# Minibinder variants against an actinomycete tetratricopeptide repeat protein

The target is a tetratricopeptide repeat protein from Actinomycetes.

Target sequence: MPIIHDVAAGPGWILSGKDLRPRITDVGLFREGMKDDPLALAIEALWLGDPARALRMLSREEQTLRVRALSADCLRDLGRADEALAEYNKLVKLAQGTRSEAFMVQHRGKVHLVLGNRNEAIEDFQRSVNLRTGGDESLLASALQALEFAQQSA

Starting minibinder: MSELEKFYERAKKRFESGEVKSKHEALKLFQEFMKLAEKYPELKEEYKSKFLKLYRKVFKPFYDEY

In silico complex, binder last:
């Protein structure tokens, strides 16, 4: 099987081609790049494999679409992927036609993968590729990575 | 001026003029910067912070786009 390459996604972190998960490669650079983000600690906790702690942090925040999406990612990682899918269905609808649509669709696709819904994941990743075509090359690369991953998955 | 300082000044002008329009291009510039910075350890930490400030000023929030 062809190797699916990592995506350099920001200072000190990548998206892994092995599982589509963010990987912190340099904690100092990552924290420096996230320094102005009020959700940085919750994101770090989630990405380091502590979704329960991340979810508790996010429950204390104003429930913006962003906070709801990160909370759904926590639910996915906590084995509550059916709840995460229900939330992402609402988020995709709310983000339709906005700058956030590609993000919501791509992350719903990742929830579909956890649930074993390969065809639905492919549909979501293809839609994200379509939405990101002509935009930022790194964001498009993440969508193409996800599509390729789902197409190779059994 | 050191080679690192010259690189930073050129990058700053490109960010401020709007020439750096994509996260992809900004990340490539940062990677080039970090490679060069290894040659100037006394300046590395200061200019790393300055470069990341340029990055954050232009590309925010970058964590909820992927």
């Amino acid at each position: 099987m062809p190797i699916i390459h990592d995506v350099a996604a920001g200072p000190g972190w990548i998206l892994s081609g092995k599982d589509l998960r963010p990987r912190i490669t340099d904690v100092g650079l990552f924290r420096e790049g996230m320094k102005d983000d009020p959700l940085a600690l919750a994101i770090e906790a989630l990405w380091l494999g502590d979704p329960a702690r991340a979810l508790r942090m996010l429950s204390r925040e104003e429930q913006t679409l962003r906070v709801r999406a990160l909370s759904a990612d926590c639910l996915r990682d906590l084995g509550r992927a059916d709840e995460a899918l229900a939330e992402y269905n609402k988020l995709v609808k709310l983000a339709q036609g906005t700058r956030s649509e590609a993000f919501m669709v791509q992350h719903r696709g990742k929830v579909h993968l956890v649930l074993g819904n390969r065809n639905e994941a492919i549909e979501d990743f293809q839609r994200s590729v379509n939405l990101r075509t002509g935009g930022d090359e790194s964001l498009l690369a993440s969508a193409l990575q996800a599509l390729e991953f789902a197409q190779q998955s059994a | 001026m050191s080679e690192l300082e010259k690189f930073y000044e050129r990058a700053k002008k490109r960010f401020e003029s709007g020439e750096v329009k994509s996260k992809h291009e900004a990340l490539k510039l940062f990677q080039e910067f970090m490679k060069l910075a290894e040659k100037y350890p006394e300046l590395k930490e200061e200019y790393k912070s300055k470069f990341l400030k340029l990055y954050r000023k232009v590309f925010k929030p970058f964590y909820d786009e992927y």

All structures and binding effects described here are computed predictions, with no measurement behind them.

## The C-terminal residue and helix 3

Round 1 makes Y66I at the tip of the binder's C-terminal loop. Tyr66 lies against target Ala9, Trp13, Leu15, Ser138, Leu139 and Ser142 and hydrogen-bonds to the Ala9 backbone, while its own backbone bonds to target Gln106 and His107. Versus the parent, meaning the best design so far, the variant is probably an equally good binder. Isoleucine only grazes the site, but binder Phe62 picks up target Ser100 and Met104, which may compensate. The parent keeps its tyrosine.

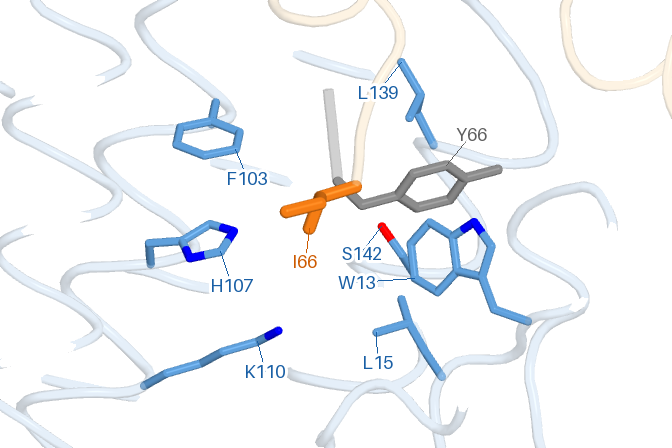
Y66I, with the old side chain in gray, the new one in orange, and target residues including Trp13, Leu15, His107 and Leu139 in blue. The close-ups each come from a single predicted structure, whose polar contacts are dashed; a bond that most other predictions lack is treated as absent in the text.

Round 2 makes K48T in binder helix 3, where Lys48 rests on target Leu29. Per the model, the substitution greatly enhances recognition of the target. Threonine hardly reaches Leu29, so new contacts do not explain the gain; removing a long, charged side chain from beside a hydrophobic residue may be what helps. This variant becomes the parent.

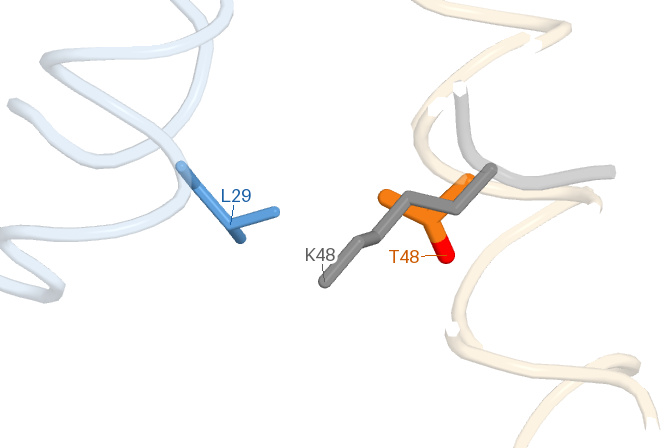
K48T beside target Leu29.

Round 3 makes Y55R further along that helix, replacing a tyrosine that sits against target Pro11. Predicted affinity is far lower than the parent's. Arginine still contacts Pro11, and binder Leu27 gains target Ala8. The likely difference is the quality of the packing: an aromatic face suits a proline ring, and a flexible, charged chain is a poor substitute.

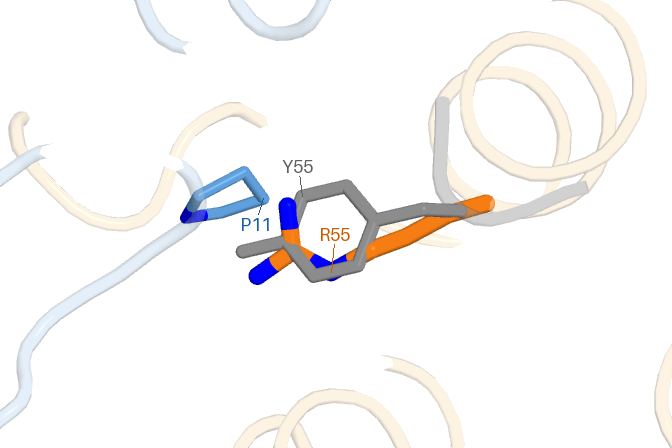
Y55R beside target Pro11.

## Helix 2

Round 4 makes L27Y, at a binder leucine that covers target Ala9 and Gly10. Computed against the parent, the outcome is negative for binding. Tyrosine contacts target Ala8, Gly10 and Pro11, and binder His24 loses its hydrogen bond to target Ser138. The larger ring may fit poorly so close to the target's backbone, nudging the nearby histidine out of position.

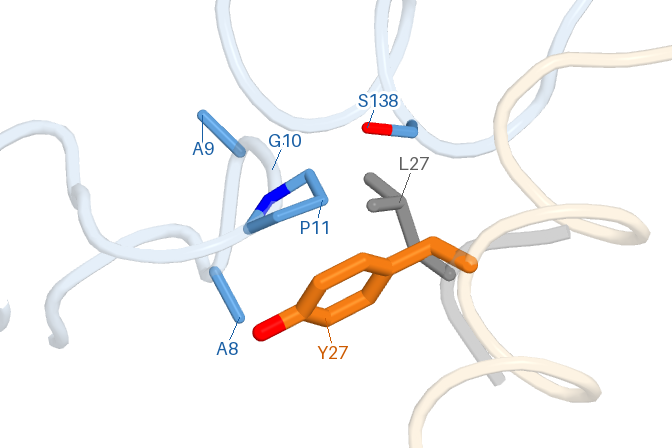
L27Y with target Ala8, Ala9, Gly10, Pro11 and Ser138.

Round 5 combines K23E and F30Y. Binder Lys23 hydrogen-bonds through its backbone to target Asp136, and binder Phe30 lies against target Pro11 and Leu29. If both substitutions are made, binding is likely to be much poorer. The model cannot place this variant reliably, so there are no new contacts to read. Glutamate could repel Asp136, or the added hydroxyl could be unwelcome in a nonpolar patch, but the two effects cannot be separated.

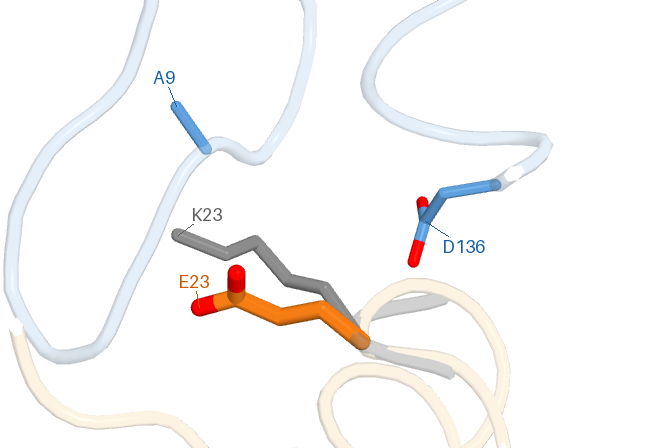
K23E near target Ala9 and Asp136, with the variant laid onto the parent's pose.

## The tail's tip and the contacts around target Pro11 and Glu32

Round 6 tries Y66I on the parent that carries Thr48. Tyr66 still bonds to the target's Ala9 backbone and sits among Trp13, Leu15, Leu139 and their neighbors. The variant probably binds about as well as the parent, and it is not carried forward. Isoleucine contacts target Ala9, Leu139 and Ser142 and keeps the backbone bond to His107. Binder Lys23 now bonds to the Ala9 backbone and binder Phe62 meets target Phe103, perhaps offsetting the loss of the ring.

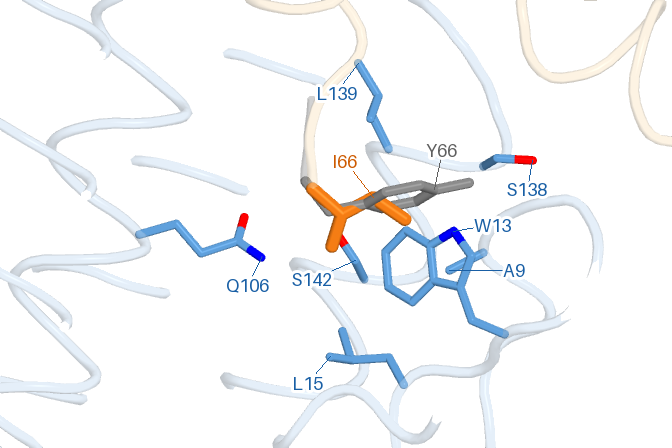
Y66I among target Ala9, Trp13, Leu15, Leu139 and Ser142.

Round 7 makes S49P in binder helix 3, removing a serine that hydrogen-bonds to target Glu32. In the model, recognition of the target stays essentially intact. Proline makes only glancing contact with Glu32, which suggests that the serine's bond is worth little. Proline usually strains a helix, and the contacts do not show why it is tolerated here. The parent is unchanged.

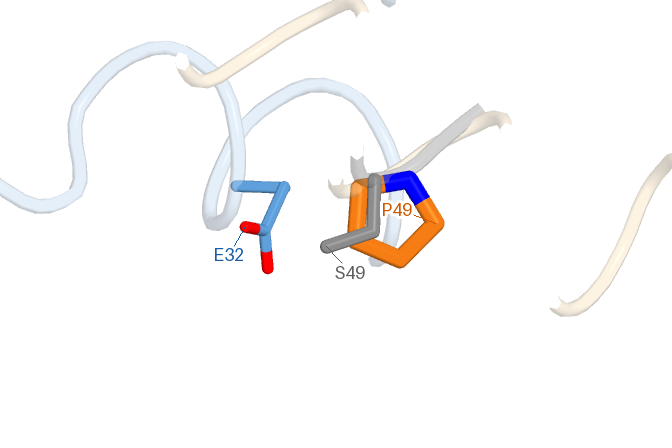
S49P beside target Glu32.

Round 8 pairs L52K with Y66W. Binder Leu52, in helix 3, rests on target Pro11 and Glu32, while Tyr66 occupies its site by target Ala9, Trp13, Leu15 and Leu139. Predicted affinity falls far below the parent's, and no dependable binding mode emerges. Lysine may bring a charge into a spot that needs nonpolar packing, or tryptophan may be too bulky for the tail's site. Neither can be blamed alone.

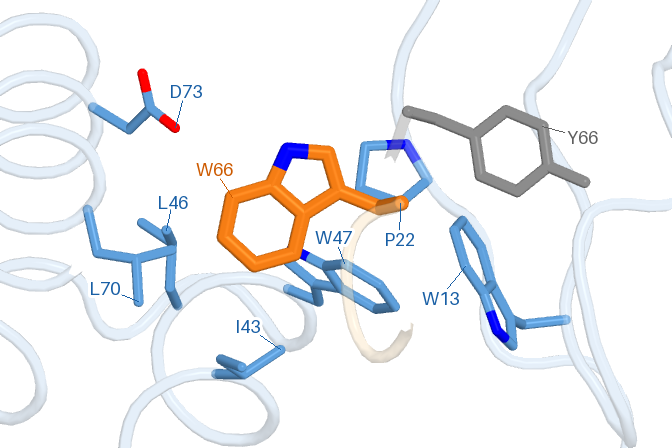
Y66W, with the variant laid onto the parent's pose, near target Trp13, Pro22, Ile43, Trp47 and Leu70.

Round 9 makes F30E, at the helix 2 phenylalanine that spans target Pro11 and Leu29. The computed effect on binding is strongly negative. Glutamate scarcely engages either residue, and binder His24 loses its bond to target Ser138, although binder Tyr63 gains contacts that include target Trp13 and Met34. A carboxylate presumably cannot replace the broad hydrophobic surface of the ring.

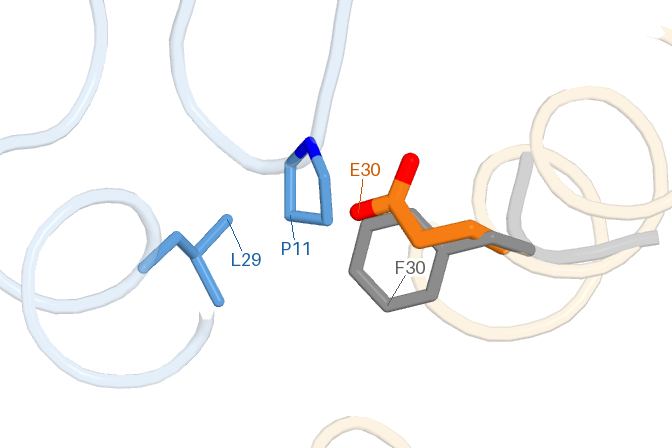
F30E with target Pro11 and Leu29.

Round 10 makes S49K, again replacing the binder serine that bonds to target Glu32. With this substitution, binding is likely to be better. Lysine lies against Glu32, and binder Phe62 gains contact with target Phe103. A positive side chain plausibly suits its acidic neighbor, though no salt bridge is modelled. The new parent carries K48T and S49K.

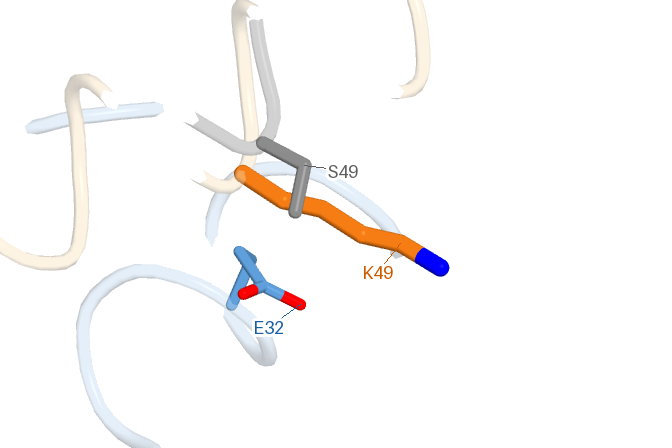
S49K beside target Glu32.

Round 11 puts Y66I into this parent, where Tyr66 retains its bond to the target's Ala9 backbone and its packing around Trp13, Leu15 and Leu139. Versus the parent, the variant is probably just as good a binder. Isoleucine touches target Ala9, Leu15, Leu139 and Ser142, and the backbone bond to His107 survives. Aliphatic packing and a main-chain bond seem sufficient, but with no predicted gain, tyrosine stays.

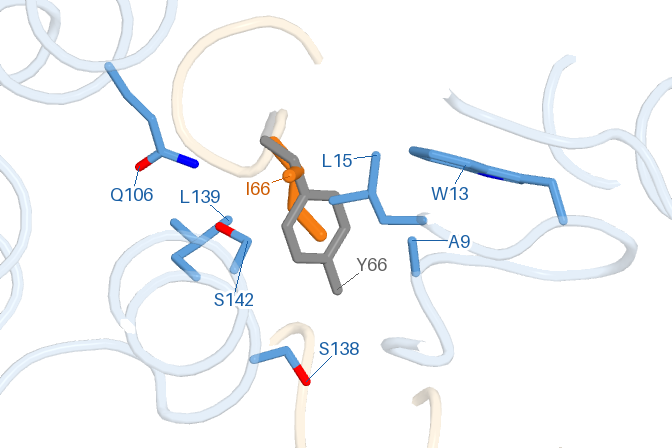
Y66I with target Ala9, Trp13, Leu15, Gln106, Leu139 and Ser142.

## Helix 3 and the target's Glu32 to Asp36 segment

Round 12 makes R56L. Binder Arg56 forms salt bridges with target Glu32 and Asp36, hydrogen-bonds to the Glu32 backbone, and runs along Gly33, Lys35 and Asp36. Per the model, the substitution severely impairs recognition. Leucine merely brushes Gly33, and binder His24 loses its bonds to target Asp136, Glu137 and Ser138. New contacts, such as a bond from binder Tyr66 to Ser138, apparently cannot compensate. The arginine's polar network may help seat the whole binder.

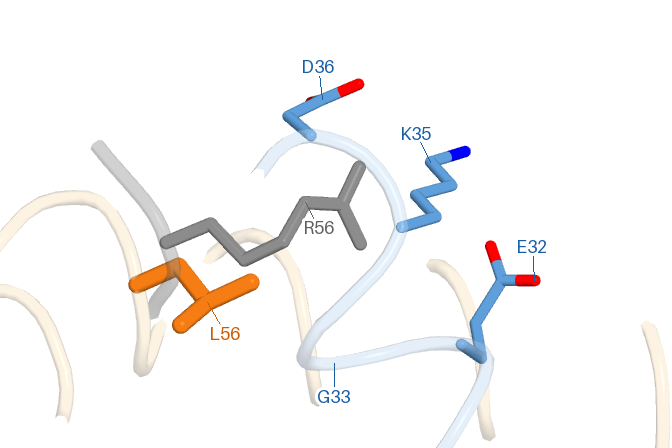
R56L with target Glu32, Gly33, Lys35 and Asp36.

Round 13 makes L52N, one turn away, where the binder's leucine contacts target Pro11 and Glu32. Modelled affinity is much lower than the parent's. Asparagine keeps Glu32 but loses Pro11, the binder shifts, and its Phe62 comes away from target Leu65, Arg66 and Ser100. Nonpolar contact with Pro11 probably steadies the pose, a reading that also fits the variant containing L52K.

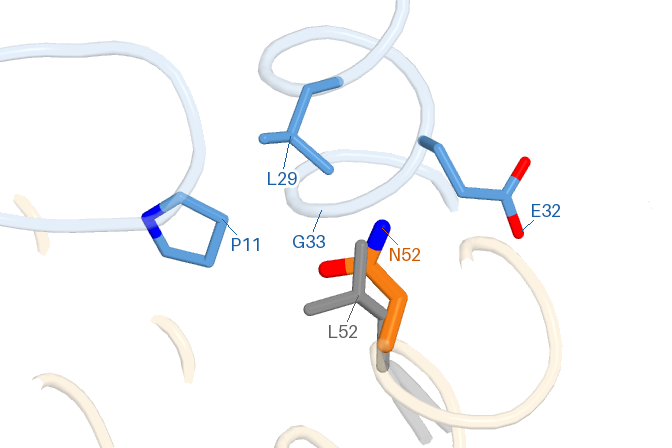
L52N with target Pro11, Leu29, Glu32 and Gly33.

Round 14 makes R56W, exchanging the arginine that bridges target Glu32 and Asp36 for a large aromatic residue. Computed against the parent, the result is sharply negative for binding. Tryptophan finds no lasting contact with the target, and binder His24 again loses its hydrogen bonds, despite added packing by binder Lys23 and Tyr63. Bulk seems to be no replacement for charge at this acidic site.

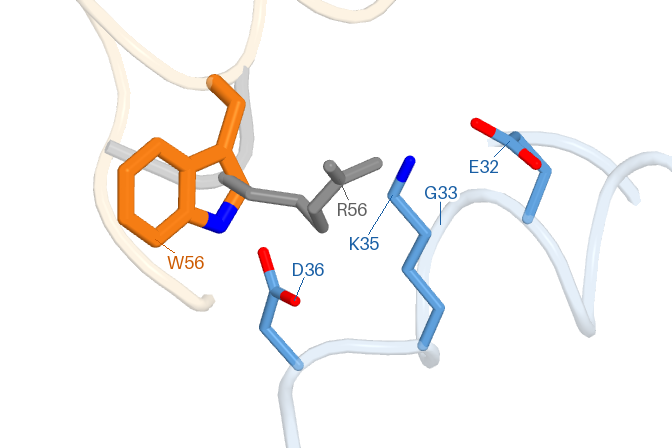
R56W with target Glu32, Gly33, Lys35 and Asp36.

## The C-terminal loop and the helix before it

Round 15 makes Y66V, at the tyrosine that bonds to the target's Ala9 backbone and lies among Trp13, Leu15 and Leu139. With valine there, binding is likely to be comparable. Valine keeps most of the packing partners and the backbone bond to target His107, while binder Pro61 loses target Asp37. As with isoleucine, the ring and hydroxyl appear dispensable. The parent stays as it is.

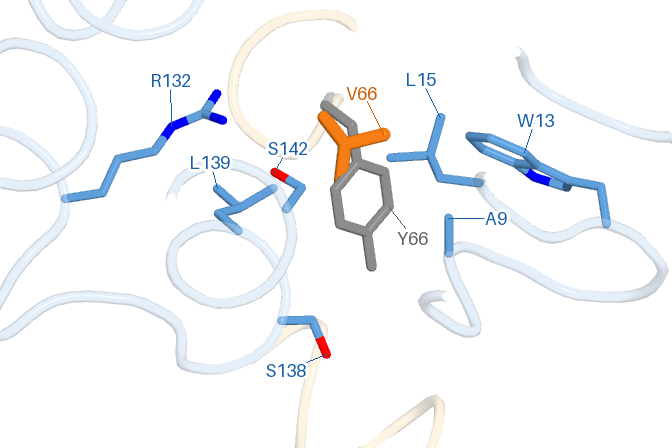
Y66V among target Ala9, Trp13, Leu15, Leu139 and Ser142.

Round 16 makes R56M, putting a flexible, neutral chain in place of the arginine paired with target Glu32 and Asp36. This variant is probably a far weaker binder than the parent. Methionine only skims target Gly33, the pose moves, and binder His24 loses its bonds to target Asp136 and Ser138, although the tail gains contacts with Leu139 and Ser138. Leucine, tryptophan and methionine differ in shape but all lack the charged guanidinium group, whose loss is the likeliest common cause.

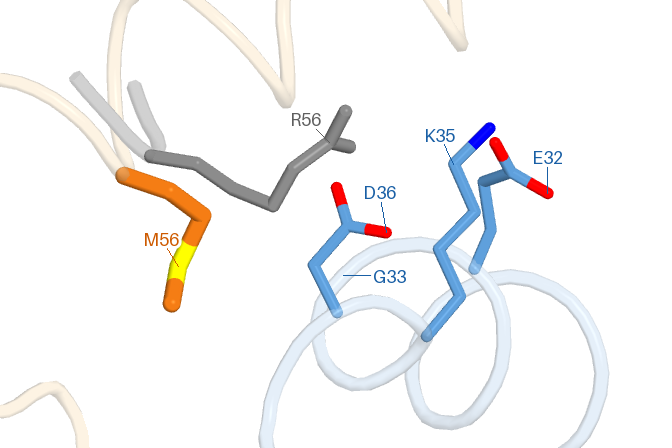
R56M with target Glu32, Gly33, Lys35 and Asp36.

Round 17 combines F62Y and Y63Q in the binder's C-terminal loop. Phe62 contacts target Leu65, Arg66, Ser100, Phe103 and Met104, and Tyr63 leans on target Arg99. Per the model, the pair probably enhances recognition, and both substitutions are kept. Tyr62 sits among target Trp47, Arg66, Ala69, Leu70, Phe103 and His107 and hydrogen-bonds to Asp73, whereas Gln63 just grazes Arg66. Binder residues 22 to 24 also gain packing, and binder Glu65 is no longer close to the like charge of target Asp37. A well-enclosed ring with a partner for its hydroxyl is an attractive explanation, but neither substitution is tested alone.

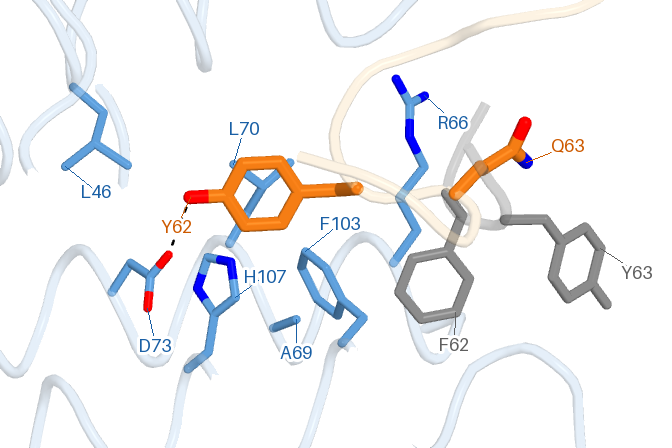
F62Y and Y63Q with target Arg66, Ala69, Leu70, Asp73, Phe103 and His107.

## The whole interface

The highest-ranked design in the series carries K48T, S49K, F62Y and Y63Q. It is predicted to bind far better than the starting design, and its interface is modelled with confidence.

Final minibinder: MSELEKFYERAKKRFESGEVKSKHEALKLFQEFMKLAEKYPELKEEYTKKFLKLYRKVFKPYQDEY

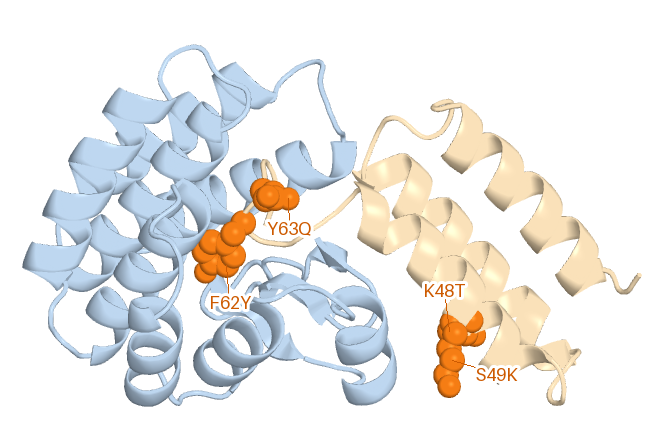
The final complex, with the target in pale blue, the binder in pale orange, and side chains that differ from the start as orange spheres.

The predictions favor a binder that covers target Pro11 and Leu29 with aromatic and aliphatic side chains, supplied here by Phe30, Leu52 and Tyr55. Next to that patch, they favor arginine at binder position 56 to pair with target Glu32 and Asp36. Along the same helix, lysine is preferred to serine at 49, and threonine to lysine at 48. In helix 2, leucine suits position 27 better than tyrosine. Binder His24 is never substituted, but its hydrogen bonds to target residues 136 to 138 look worth preserving, since several variants with weaker predicted binding lose some or all of them.

In the binder's tail, the predictions favor Tyr62 together with Gln63, with the tyrosine reaching target Asp73. Position 66 is more permissive, accepting tyrosine, isoleucine or valine about equally, although those comparisons precede the final design, in which Tyr66 also meets target Pro22, Trp47 and Phe103. What the predictions argue against most strongly is placing charged or small polar side chains over target Pro11, or trading binder Arg56 for a hydrophobic residue.